Side-chain substitutions in a nanobody against a bacterial cupin protein

The target is a cupin type-2 domain-containing protein from bacteria, and the sequence used here may be just one domain of it.

Target sequence: MEPFIVTLEPATVKASKTSVHDGEEFIFVLEGEMEVILGNHTDVLYPGDSIYYDSNIPHRVQCHQDKMTRILAVLYTSNI

Starting nanobody sequence: EVQLVESGGGLVQAGGSLRLSCVASGILVETAVLAWYRQPPGNERDWVATIVQDETFYADSVKGRFTVSRDNAKNTLYLQMNSLEPEDTATYYCWDILNDIWGQGTLVTVSS

The site on the target is a largely hydrophobic surface formed by strand residues I5, F26, F28, L30, E31, R70, L72, V74 and Y76, together with loop residues E2, P3 and P47. Numbering runs sequentially along each chain and follows no antibody scheme. All structures and outcomes below are a structural model's predictions, plausible but not verified by measurement. Each variant is made from the running best, initially the starting nanobody, and compared with it.

1. The nanobody's W95, in CDR3, only grazes target F28. What does W95→Q do?

Result: Predicted binding is about the same, and the running best stays. Q95 makes no lasting contact with the target, while binder F57 gains target I5 and binder L98 gains target F26. The tryptophan ring seems to contribute little directly.

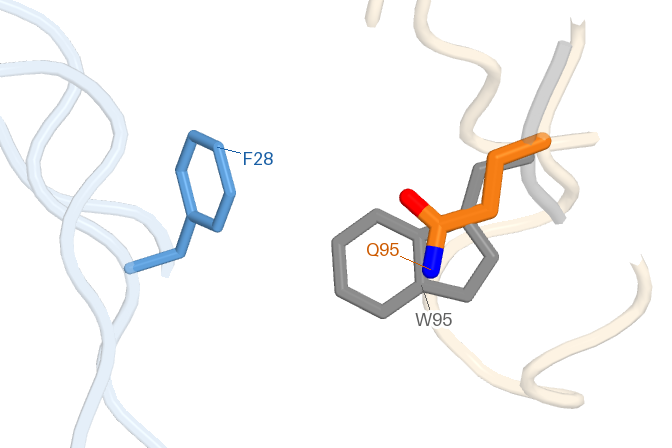
W95→Q near target F28, with the old side chain in gray, the new one in orange and target residues in blue. These views use one predicted model apiece and draw its polar contacts as dashes; the text goes by what most predictions agree on, which may be fewer bonds.

2. Binder L98, also in CDR3, rests against target P3. How does L98→I fare?

Result: The calculation has no real preference, so leucine stays. I98 meets target M1 and V74 in place of P3, and binder F57 picks up target I5. Either hydrophobic isomer appears to suit this spot.

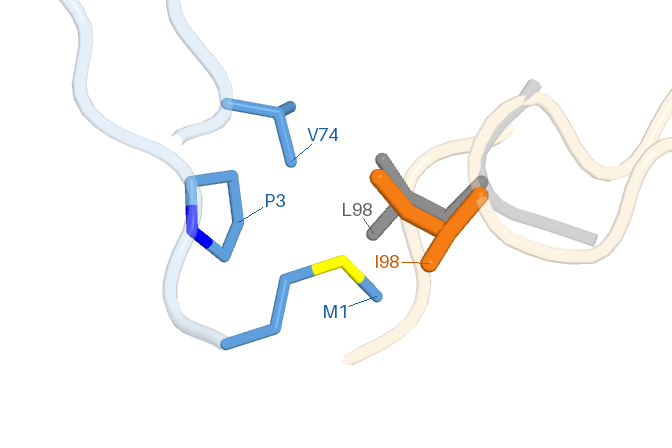
L98→I with target M1, P3 and V74.

3. Binder E55, in CDR2, forms a salt bridge with target R70. What follows from E55→P?

Result: The variant is a poorer predicted binder and is set aside. P55 merely brushes target I5. Binder V52 and F57 gain target L72 and I5 respectively, but this apparently cannot make up for the lost salt bridge.

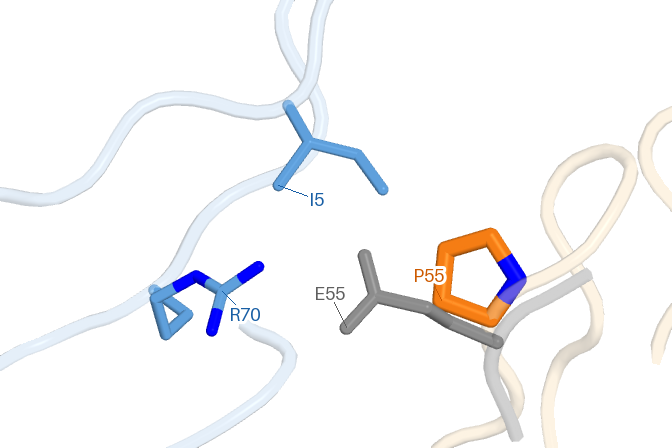
E55→P with target I5 and R70.

4. E55→D shortens the binder's partner for target R70 while keeping its charge. How does the model respond?

Result: The modelled interface deteriorates, and E55 stays. D55 lies against target I5, as binder F57 now does, but forms no salt bridge. Aspartate is probably too short to reach the arginine.

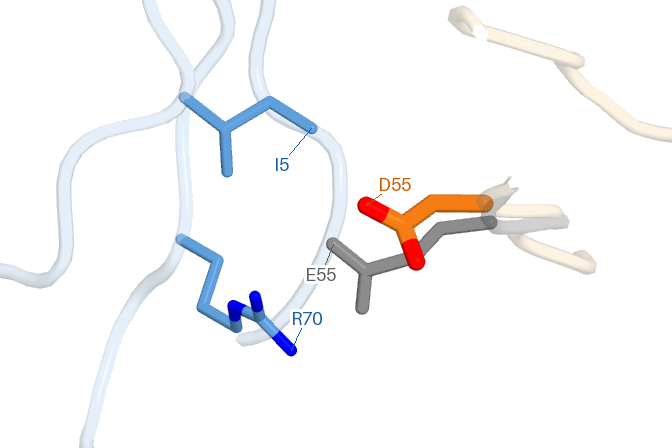
E55→D with target I5 and R70.

5. Binder T50, in CDR2, touches target L30. What is the effect of T50→W?

Result: By the model, this variant is far less likely to bind, and it is dropped. No reliable placement on the target emerges, so there are no new contacts to read. The bulky indole may simply not fit.

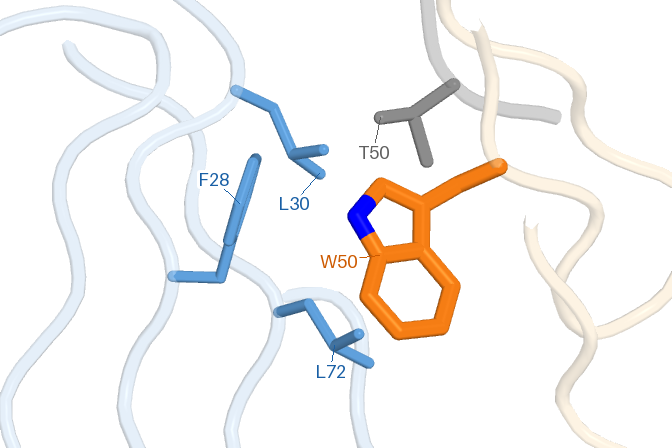
T50→W with target F28, L30 and L72.

6. T50→L replaces the same binder threonine beside target L30 with an aliphatic side chain. What happens?

Result: The modelled interface improves, and this variant becomes the running best. L50 contacts target F28 as well as L30, while binder F57 gains target I5 and binder L98 gains target V74. Binder Y37 loses its hydrogen bond to the backbone of target G48, and binder I97 loses target F28. Better filling of the greasy space by leucine probably outweighs those losses.

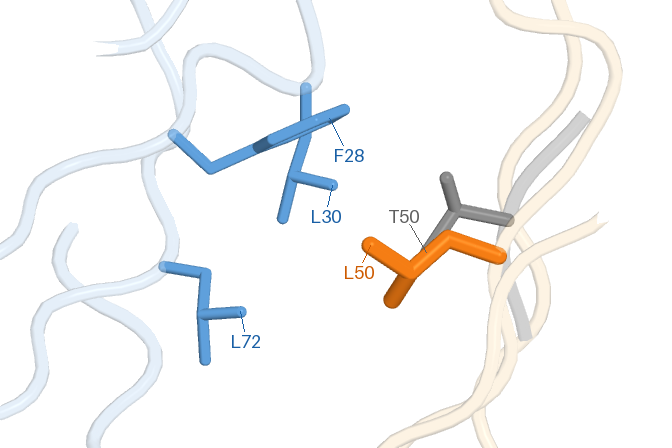
T50→L with target F28, L30 and L72.

7. Binder L50 now sits against target F28 and L30. How does L50→V compare?

Result: Valine is disfavored by the calculation, so L50 remains. V50 touches the same residues, and binder Y37 and V52 even gain target F28 and L72 respectively. The contacts alone do not explain the decline, though the shorter side chain may fill the space less snugly.

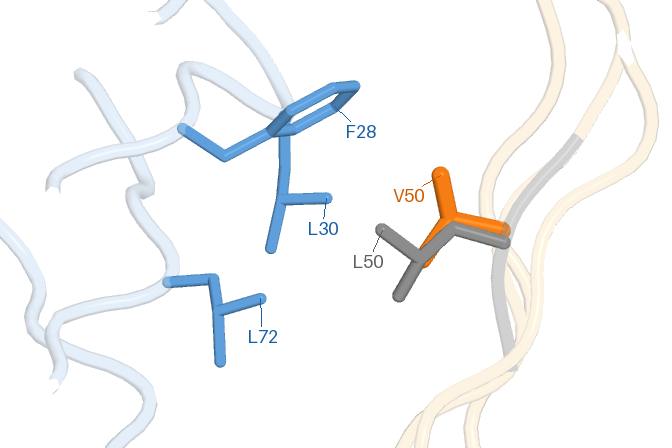
L50→V with target F28, L30 and L72.

8. Binder F57, in CDR2, lies across target I5, L30, E31 and R70. What does F57→E bring?

Result: The variant is a much poorer predicted binder and is discarded. The model cannot place it with confidence. Glutamate gives up the ring's broad surface and would put a negative charge near target L30 and E31, either of which could hurt.

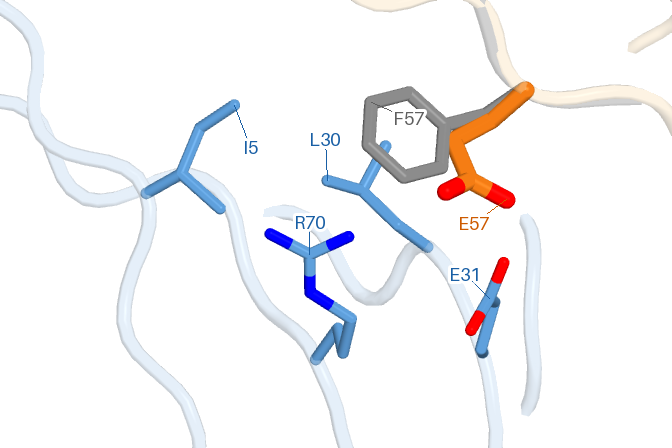
F57→E laid onto the earlier design's pose, with target I5, L30, E31 and R70.

9. In the running best, binder L98 touches target M1, P3 and V74. What comes of L98→R?

Result: Binding becomes less likely by the model, and L98 is kept. R98 retains only target M1, and binder I97 loses target L72. A charged side chain seems ill suited to a nonpolar spot that accepts leucine or isoleucine.

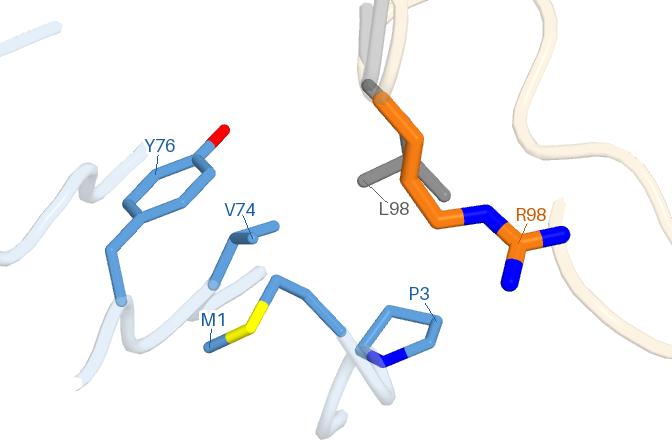
L98→R with target M1, P3, V74 and Y76.

10. Binder I97, in CDR3, nestles against target F26 and L72. How does I97→T turn out?

Result: The calculation disfavors it, leaving I97 in place. T97 holds no stable contact with the target, and binder L98 loses target P3. Threonine is likely too small and polar to engage these hydrophobic residues.

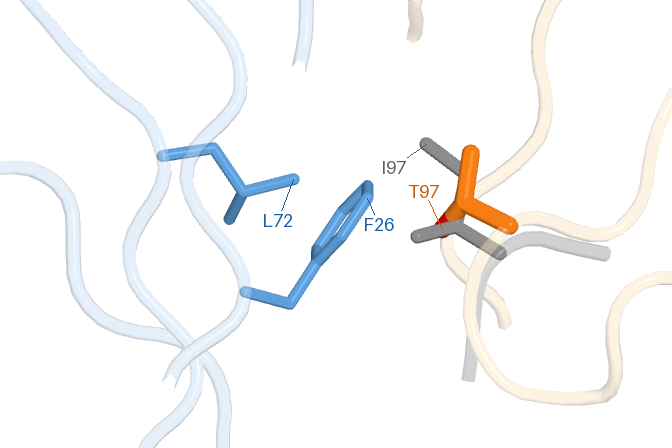
I97→T with target F26 and L72.

11. F57→L puts an aliphatic side chain where the binder's ring meets target I5, L30, E31 and R70. What is the outcome?

Result: This substitution is strongly disfavored by the calculation, and F57 stays. Again no dependable binding arrangement is found. Since leucine and glutamate both fare so poorly, the position probably needs the ring's size and flat shape as well as its hydrophobicity.

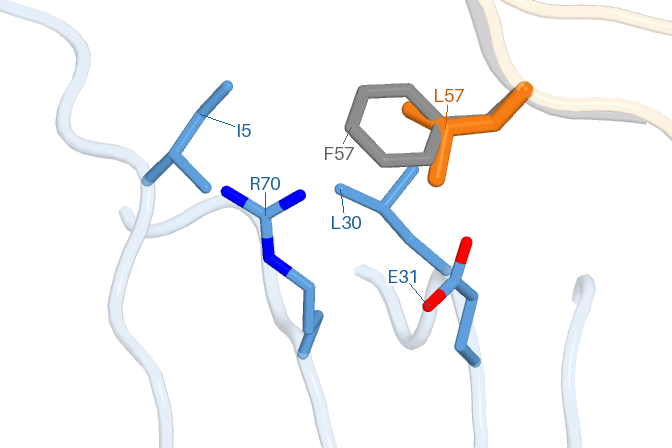
F57→L laid onto the earlier design's pose, with target I5, L30, E31 and R70.

12. Binder E55 now touches target I5 while bridging to target R70. What does E55→Y do?

Result: The modelled interface deteriorates sharply, and the variant is set aside. The nanobody adopts a different pose, with Y55 against target F26. Losing the charge pair while adding bulk may unsettle the original arrangement.

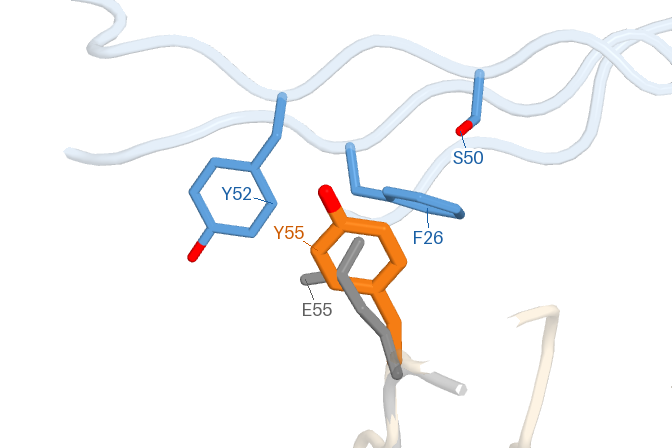
E55→Y with the old binder laid onto the new pose, showing target F26, S50 and Y52.

13. Binder V52, in CDR2, contacts target I5. How does the model rate V52→T?

Result: Predicted binding is essentially unchanged, and the running best stands. T52 keeps the contact with target I5, while binder V33 gains target L72 and binder Y37 gains target F28. Threonine's similar shape seems to let it stand in for valine.

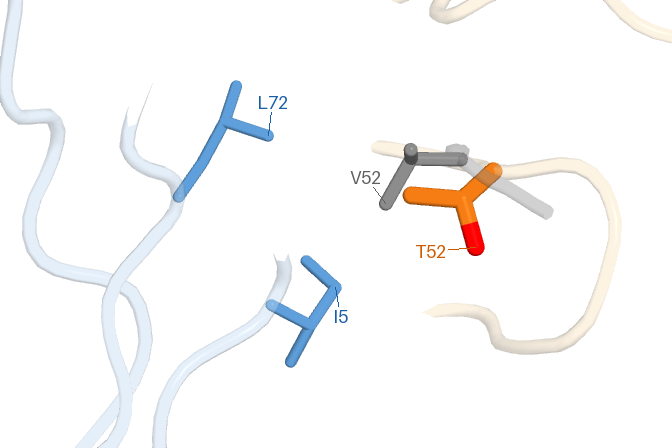
V52→T with target I5 and L72.

14. L50→R changes the binder leucine lying against target F28 and L30. What follows?

Result: A far poorer predicted binder emerges, so L50 is retained. Its position on the target is left uncertain. A long, charged side chain would be costly to bury here, and the substitutions at this position together suggest a need for a medium-sized hydrophobe.

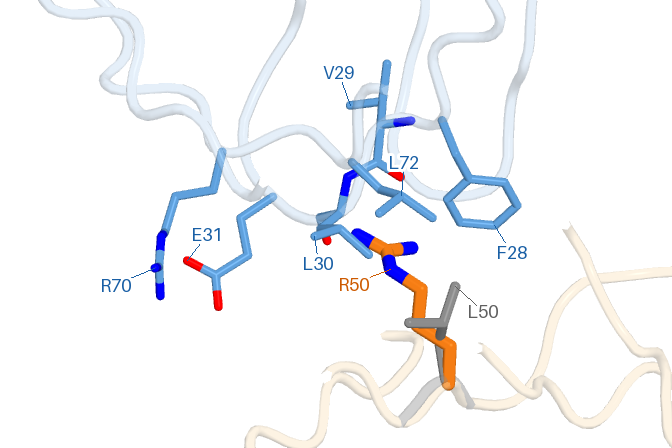
L50→R laid onto the earlier design's pose, with target F28, V29, L30, E31, R70 and L72.

15. E55→N places a neutral amide where the binder meets target I5 and R70. How does it fare?

Result: The variant is much less likely to bind, by the model, and E55 remains. N55 has no persistent target contact, binder F57 loses target E31, and binder I97 loses target L72. Every replacement tried here forfeits the salt bridge, a likely common cause, though that does not explain why asparagine costs more than proline.

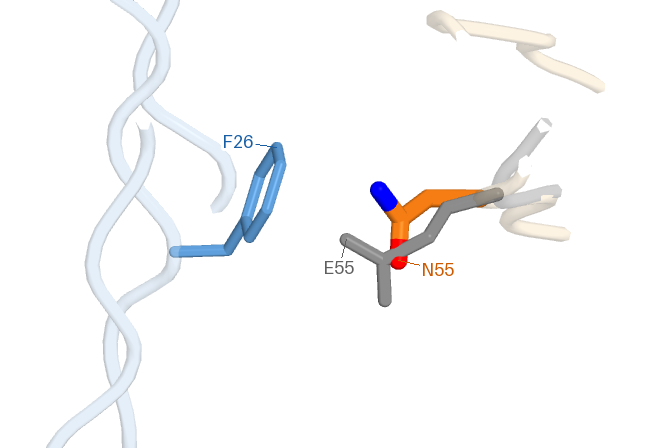
E55→N with the old binder laid onto the new pose, showing target F26.

16. V52→Y puts an aromatic ring in place of the binder valine that touches target I5. What is the effect?

Result: The variant is a better predicted binder and takes over as the running best. Y52 keeps target I5, lies against target P3 and hydrogen bonds to its backbone. Binder V33 also gains target L72. Tyrosine's reach probably matters, since threonine offers a hydroxyl too but makes no such bond.

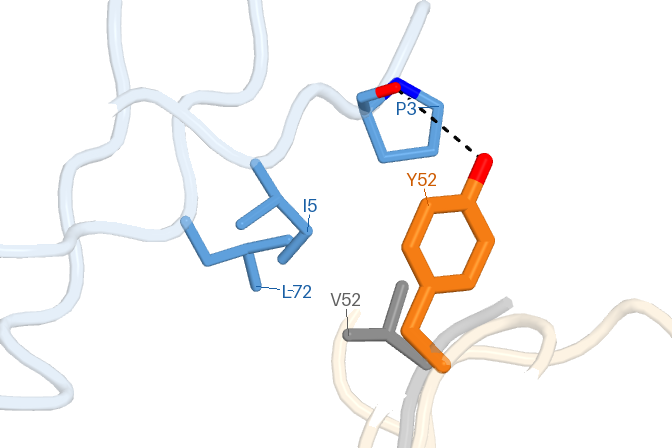
V52→Y with target P3, I5 and L72.

17. Binder W95 now makes only glancing contact with target F26 and F28. What does W95→V do?

Result: The calculation favors it, and it becomes the running best. V95 has no sustained target contact. Elsewhere, binder Y52 gains target L72, binder E55 gains target I5 and binder L98 gains target F26, while binder W47 loses target L30. The benefit appears indirect, perhaps a resettling of nearby side chains. Glutamine brought no gain here, albeit in an earlier design, so removing bulk may not be the whole explanation.

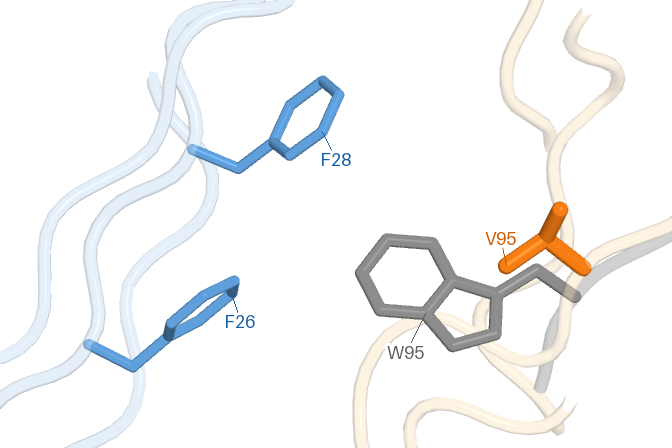
W95→V with target F26 and F28.

The overall best design carries T50→L, V52→Y and W95→V. It is a far better predicted binder than the starting nanobody, and its modelled interface is confident.

Final nanobody sequence: EVQLVESGGGLVQAGGSLRLSCVASGILVETAVLAWYRQPPGNERDWVALIYQDETFYADSVKGRFTVSRDNAKNTLYLQMNSLEPEDTATYYCVDILNDIWGQGTLVTVSS

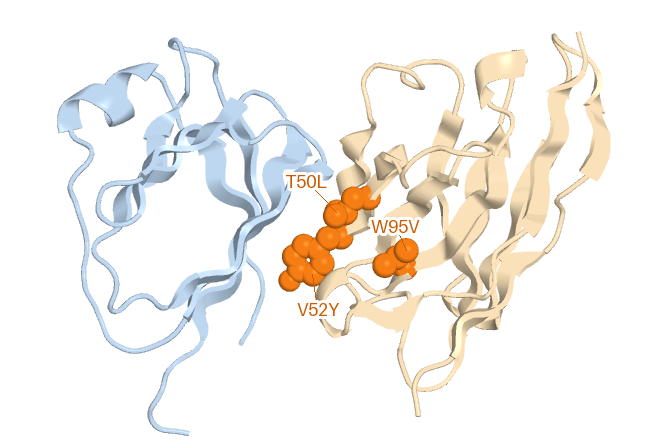
The whole final complex, with the target in pale blue, the binder in pale orange and side chains that differ from the start as orange spheres.

For this target, the predictions favor well-fitted hydrophobic side chains alongside a precisely placed charge. In the binder's CDR2, that means leucine at 50 against target F28 and L30, and phenylalanine at 57 across target I5, L30, E31 and R70. Tyrosine is preferred at 52, where it covers target P3, I5 and L72 and bonds to the P3 backbone. Position 55 calls for glutamate, with both the charge and the length to pair with target R70.

In the binder's CDR3, the model favors isoleucine at 97 against target F26 and F28, and leucine or isoleucine at 98 near target V74. Valine is favored at 95 despite lacking a steady contact. Binder V33, against target P3 and L72, and framework W47, against target F28, P47 and G48, complete the interface but were never varied.

The predictions argue against arginine at binder positions 50 and 98, against tryptophan or the shorter valine and threonine at 50, and against a small polar residue at 97. They also disfavor giving up the ring at 57 or the salt bridge at 55.